Biochemist: The target is a General negative regulator of transcription subunit 3 like protein from leotiomyceta, possibly just one domain: MAARKLQQEVEKCFKKVAEGVAEFEAIYEKIEQSNNLSQKEKLEDNLKREIKKLQRMRDQIKTWAASNDIKDKGPLLEHRKLIETVRHTHNDTFIPTPAQQDGPPFGVCVLLPCPLTNTKKK

The starting design is an 87-residue minibinder: SIITRFIIRRIRRLIRRLRKLLREYREAGGSRESIRQIIRMIRFLRRFLRMLQSGDEGVDLERIMDRIIQIHIRVRQLRIILIRIQQ

Structure prediction before any mutation:
Amino acid sequence: MAARKLQQEVEKCFKKVAEGVAEFEAIYEKIEQSNNLSQKEKLEDNLKREIKKLQRMRDQIKTWAASNDIKDKGPLLEHRKLIETVRHTHNDTFIPTPAQQDGPPFGVCVLLPCPLTNTKKK
Amino acid sequence: SIITRFIIRRIRRLIRRLRKLLREYREAGGSRESIRQIIRMIRFLRRFLRMLQSGDEGVDLERIMDRIIQIHIRVRQLRIILIRIQQ
Repeated sequence: MAARKLQQEVEKCFKKVAEGVAEFEAIYEKIEQSNNLSQKEKLEDNLKREIKKLQRMRDQIKTWAASNDIKDKGPLLEHRKLIETVRHTHNDTFIPTPAQQDGPPFGVCVLLPCPLTNTKKK
Repeated sequence: SIITRFIIRRIRRLIRRLRKLLREYREAGGSRESIRQIIRMIRFLRRFLRMLQSGDEGVDLERIMDRIIQIHIRVRQLRIILIRIQQ
């Protein structure tokens, strides 16, 4: 009985994650298309709020993943990784580094032959 | 996977934006260097798209996302340059 209720709560959370990612993508697209700085600032605030909602869901997912109450951790880890990917996208696109900087321009990047395989660690 | 589908959507939207930027740069008489950078970025993204669509679970999604983010940042810089040219 309790296990079924917990499973339903997890599935509801996954649905909310999907909705939050869709909202992130919608807001992201509006920011990229806008030419109005005031509108961009409002959209950035909305985007930050959506990221915070996703982070709270990620924290809940981490708690469930550490619990013995859920046997199949795979979907939990997949949704956590999705939220982390969304946050990584936001942090590096919309939170400018104060001195961006000294790295070579993208035009001098060489496509690396090996690195596109999934490395386990290190 | 849900992560792979998310990344594929990001890549497709970015390619579309780069193709529009390329047209705008050509119409505005933008530098050959900027045009080359845009074409190179499109080429990288199409290669990533092929890798993701192959279904290989060994693909390093975090590294692909890092490259996508670098391209987003460069697109912003190129749009600033374009606005100055159009003035």

Where does it sit?

Structural biologist: Its first and third helices lie against target helices, where V21, Y28, L82 and V86 are flanked by acidic E25, E29 and E32 and polar T85, T89 and T93. Structures and outcomes here are all computed, with each effect judged by a predicted interface score and nothing measured. Each trial is compared with the parent, the best design so far.

Biochemist: Take I3V, in the binder's first helix. I3 rests against target E78, K81 and L82.

Structural biologist: It is superior by the score and becomes the parent. V3 keeps K81 and L82 but leaves E78, so a smaller branched side chain seems to suffice.

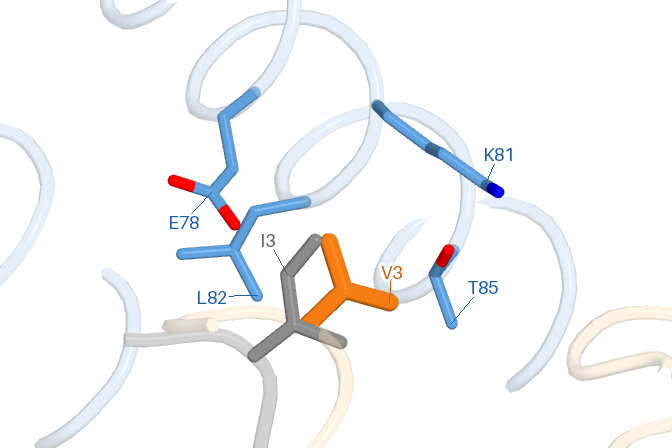
I3V with target E78, K81, L82 and T85; old side chains are gray, new ones orange and target residues blue. Dashes in these pictures mark polar contacts in a single prediction; the discussion ignores those that don't recur across predictions.

Biochemist: And G58S? That binder loop glycine has no lasting target contact.

Structural biologist: The score is essentially unchanged, so the parent stays. Serine doesn't engage the target either.

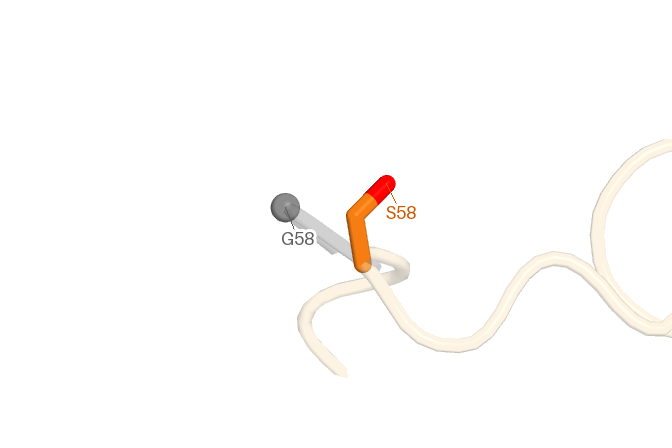
G58S, with no target residue near enough to draw.

Biochemist: R13E reverses a first-helix charge. The arginine forms a salt bridge with target E25 and leans on E29.

Structural biologist: It comes out level and isn't kept. The glutamate sits near like-charged E29, but the pose shifts and binder R10 moves its packing from target Y28 to E25, perhaps compensating.

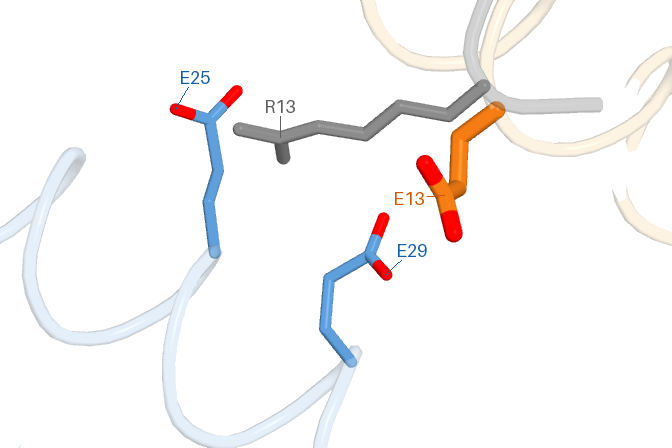
R13E with target E25 and E29.

Biochemist: What about R67L, in the third helix, where the arginine has no steady partner?

Structural biologist: It makes no real difference. The pose moves, but leucine only grazes target V110, probably too little to matter.

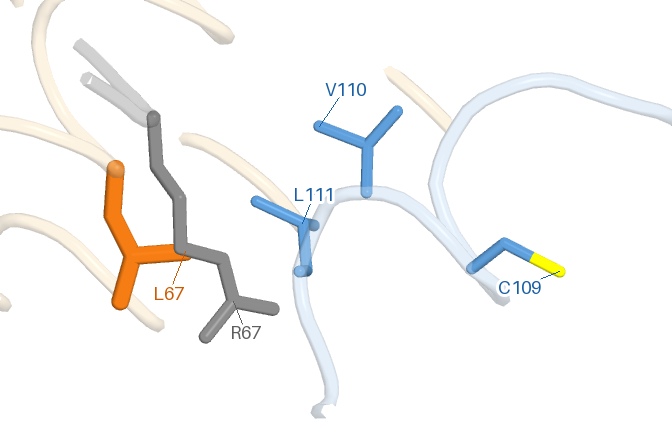
R67L with target C109, V110 and L111.

Biochemist: R40S+R76N? Second-helix R40 brushes target G107. Third-helix R76 pairs with target E32, lies against T93 and hydrogen-bonds to its backbone.

Structural biologist: This ties with the parent, which stays. S40 skims target V110 and N76 loses its hold, so those arginine contacts appear dispensable in this parent.

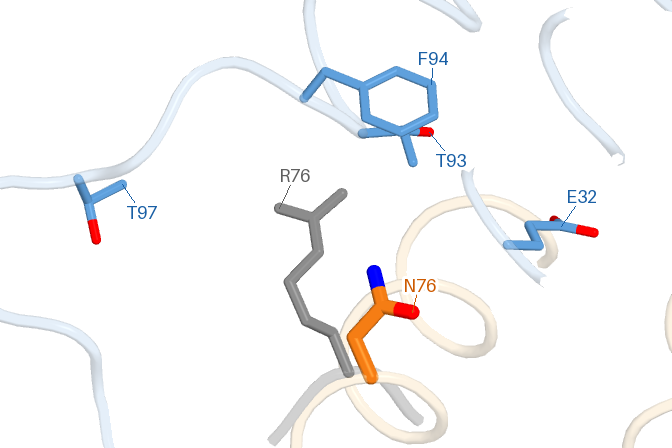
R76N with target E32, T93, F94 and T97.

Biochemist: R9I+R13Q replaces first-helix arginines that both form salt bridges with target E25, with R13 also touching E29.

Structural biologist: That is predicted to bind much more weakly. I9 rests on E25, Q13 hardly reaches either glutamate, and binder R10 loses its E25 bridge too. Leaving that acid unpaired is the likely cost. Since R13E was tolerated, I suspect position 9, though it isn't isolated.

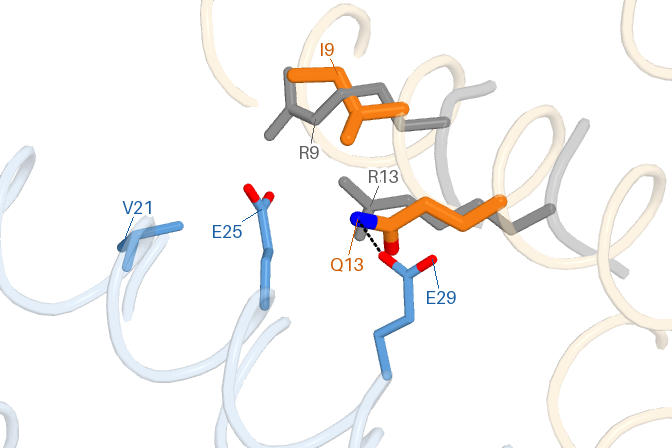
R9I+R13Q with target V21, E25 and E29.

Biochemist: L61F+R74N, both in the third helix? Neither old residue holds the target steadily.

Structural biologist: The pair is inferior by the score. In a shifted pose, F61 meets target K81 and N74 grazes C109. These contacts don't explain the decline.

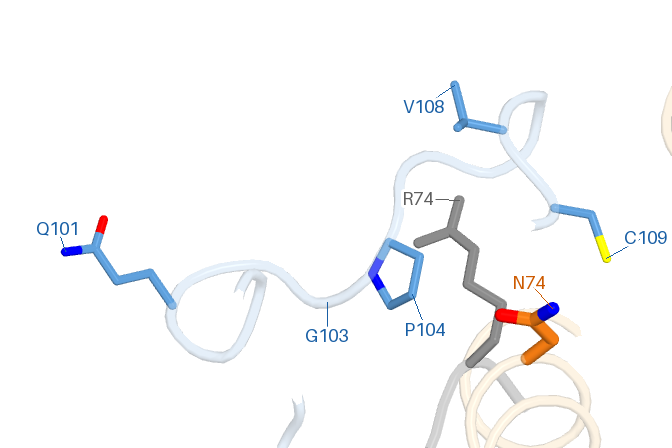
R74N with target Q101, G103, P104, V108 and C109.

Biochemist: In the same helix, M65N+I73L. M65 lies on target T85 and T89, while I73 just brushes D92.

Structural biologist: This is computed to be strongly favorable and becomes the parent. N65 hydrogen-bonds to T89, while L73 only skims D92 and T93. The pose shifts, and binder H72 gains a hydrogen bond to target E32. Binder R10 loses its E25 bridge and Y28 packing, and binder I69 leaves target H88. An amide plausibly suits the threonine hydroxyl, but neither swap alone can take the credit.

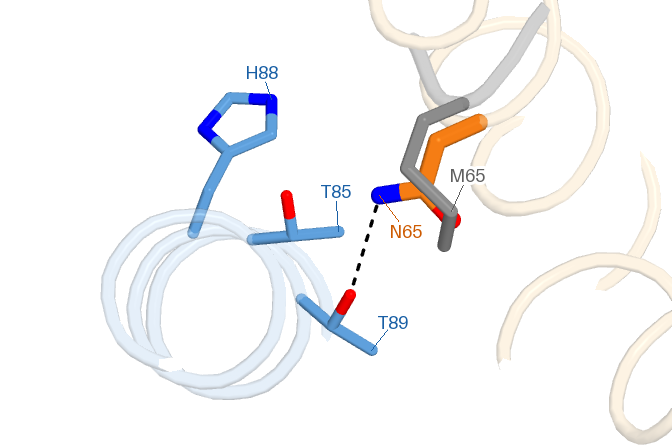
M65N with target T85, H88 and T89.

Biochemist: I2Q+Q70F? Near the binder's N-terminus, I2 nestles against target E78, H79 and L82. Third-helix Q70 touches target F106.

Structural biologist: Binding is predicted to be weaker, even though Q2 keeps those neighbors and hydrogen-bonds to E78 and H79. F70 meets target V110, and binder I71 reaches L111. Position 2 may prefer a hydrophobic group beside L82, but either swap could be responsible.

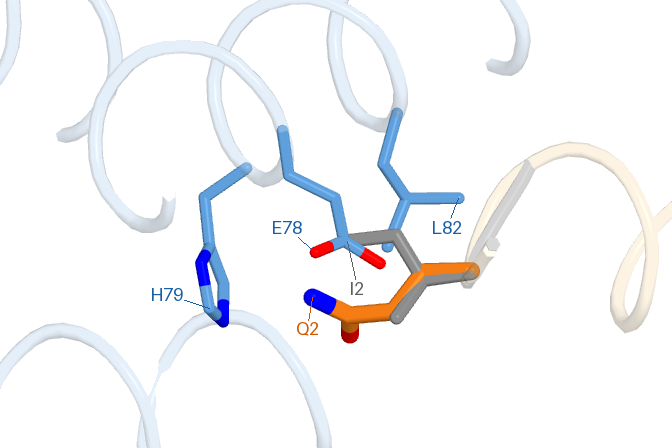
I2Q with target E78, H79 and L82.

Biochemist: F44K+R74Y? Second-helix F44 contacts target L111, and binder R74 contacts F106.

Structural biologist: The score holds steady, as does the parent. With the pose shifted, Y74 lies along target L111, L112, C114 and P115, while binder K44 and M41 reach L116. Extra packing on this loop seems to buy little.

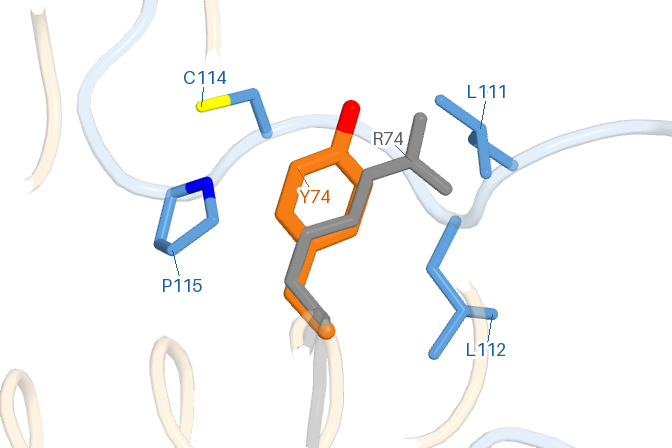
R74Y with target L111, L112, C114 and P115, the old binder laid onto the new pose.

Biochemist: R10F+R63M? Binder R10 now only grazes target Y28 and T89, and third-helix R63 has no stable contact.

Structural biologist: That is computed to be unfavorable. F10 settles on Y28 and T89, and M63 stays unengaged. The pose shifts, binder H72 gains target T93, and binder N65 loses its bond to T89. The rigid ring may disturb that bond, though it isn't tested alone.

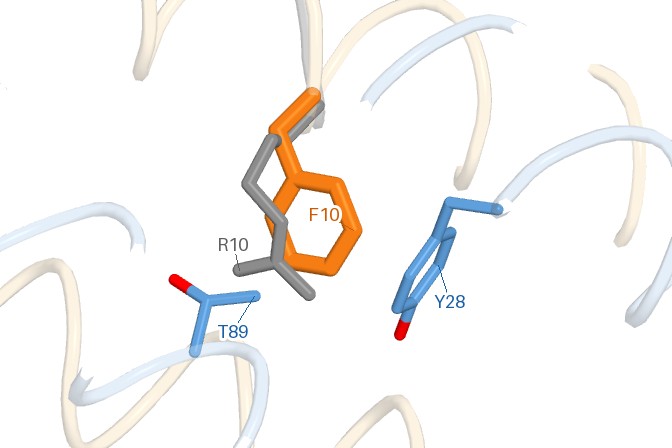
R10F with target Y28 and T89.

Biochemist: Q70K by itself, where the glutamine touches target F106?

Structural biologist: It is neutral and isn't carried forward. Lysine lets go of the target while binder M51 picks up L116, so the F106 contact looks expendable.

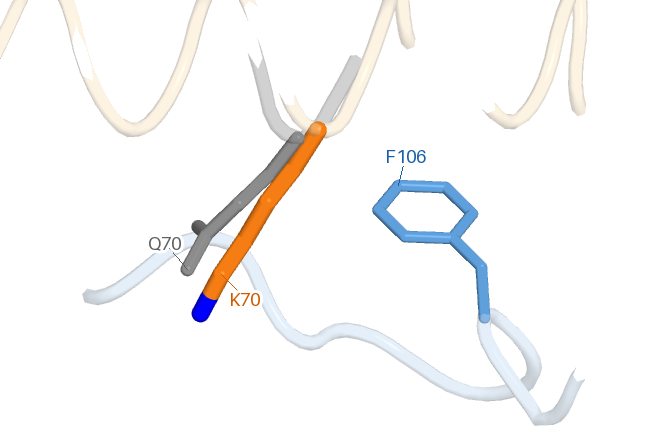
Q70K with target F106.

Biochemist: R40V? In this parent, binder R40 lies against target L111.

Structural biologist: The two designs score about alike. Valine makes no lasting contact, again suggesting that this loop contributes little.

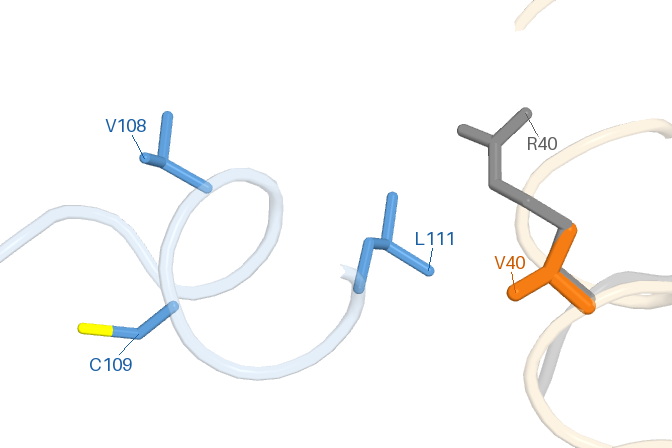
R40V with target V108, C109 and L111.

Biochemist: D56E+R76M? Binder loop residue D56 has no steady partner, while R76 bonds to target E32 and the T93 backbone.

Structural biologist: It is inferior to the parent by the score. E56 remains unengaged and M76 merely rests on E32. The pose moves, and binder H72 loses its hydrogen bond to target Y28. Because R76N was tolerated in an earlier parent, that wider disturbance may matter more than the missing charge.

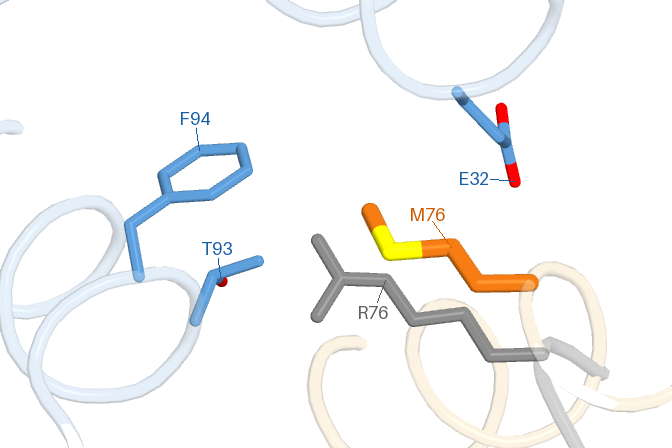
R76M with target E32, T93 and F94.

Biochemist: R9H+E33R? Binder R9 pairs with target E25, and binder E33, in the second helix, makes no regular contact.

Structural biologist: This variant is predicted to bind more weakly. Neither new residue holds the target, although binder R79 gains a bond to the backbone of target E32. Histidine is shorter and mostly uncharged, so the lost E25 bridge is the likely cause, consistent with R9I+R13Q.

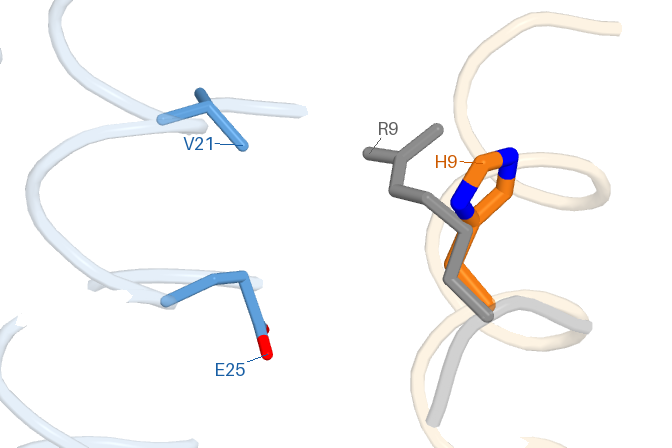
R9H with target V21 and E25.

Biochemist: I2L+R10M? Binder I2 sits on target E78, H79 and L82, and R10 lightly touches Y28 and T89.

Structural biologist: The pair is predicted to bind more tightly and becomes the parent. L2 keeps the same neighbors, and M10 lies against Y28. Binder V3 gains target T85 and binder R79 bonds to target N35, while binder H72 loses its E32 bond. Flexible methionine may fit beside the tyrosine better than phenylalanine, but the leucine could also contribute.

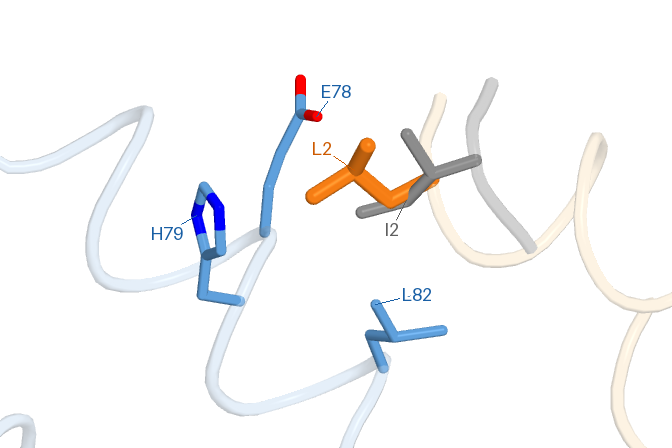
I2L with target E78, H79 and L82.

Biochemist: R40M+R74S? Binder R40 now has no steady contact, and R74 rests on target F106.

Structural biologist: There's no appreciable change, so the parent stands. M40 stays clear, S74 skims target F106 and G107, and binder M51 leaves T117. These loop contacts again seem optional.

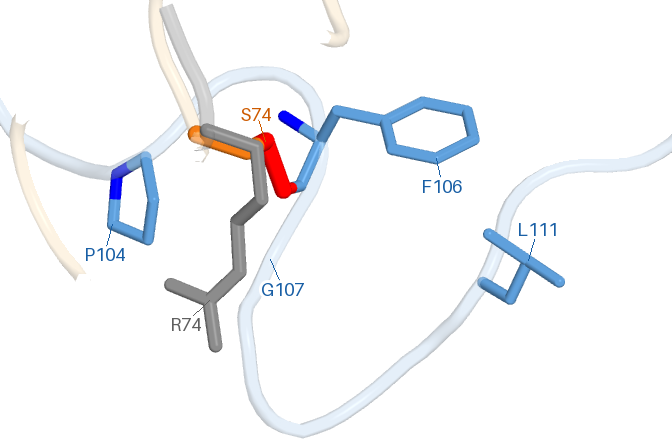
R74S with target P104, F106, G107 and L111.

Biochemist: H72M? This third-helix histidine lies against target Y28 and hydrogen-bonds to it.

Structural biologist: It scores on a par with the parent and isn't adopted. M72 covers Y28 and T93, binder I69 gains T93, and binder R79 bonds to the backbone of target E32. These gains may offset the lost hydrogen bond.

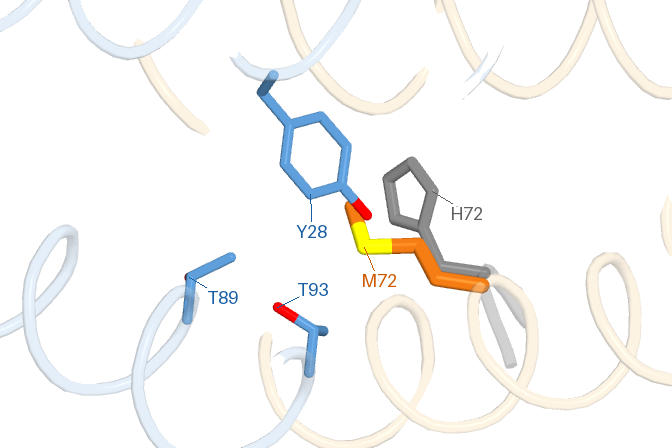
H72M with target Y28, T89 and T93.

Biochemist: Which design is best overall?

Structural biologist: The one carrying I2L+I3V+R10M+M65N+I73L. It is far superior to the start by the score, with a confidently predicted interface: SLVTRFIIRMIRRLIRRLRKLLREYREAGGSRESIRQIIRMIRFLRRFLRMLQSGDEGVDLERINDRIIQIHLRVRQLRIILIRIQQ

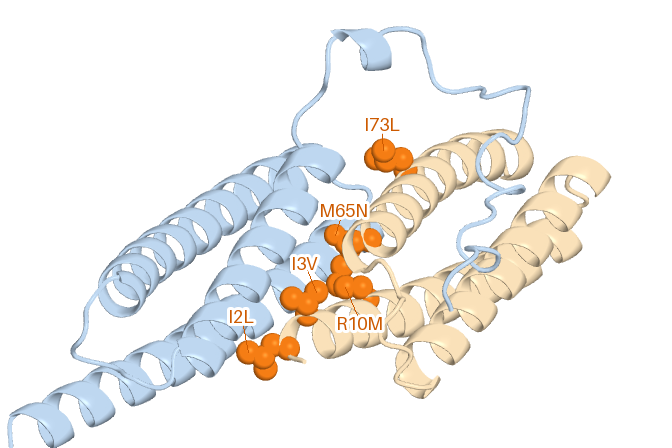
The final complex, with the target pale blue, the binder pale orange and side chains that differ from the start as orange spheres.

Biochemist: So what does this target want from a binder?

Structural biologist: The predictions favor aliphatic residues at binder positions 2 and 3 around target L82, next to binder F6, which is never varied and covers target V21, L82 and V86. They favor arginine at 9 facing target E25, with binder R13 and R17 also along that acidic stretch, though 13 tolerates reversal. Methionine at 10 against target Y28 and asparagine at 65 bonding to target T89 are favored too, each as part of a pair. Position 72 can cover Y28 with histidine or methionine, and arginine at 76 pairs with target E32, with mixed evidence that it's needed.

Avoid stripping positive charge from around E25, and be wary of glutamine at 2, phenylalanine at 10 or methionine at 76, each seen only in an unfavorable pair. Chasing contacts with the target loop from F106 to T117 brings no predicted gain.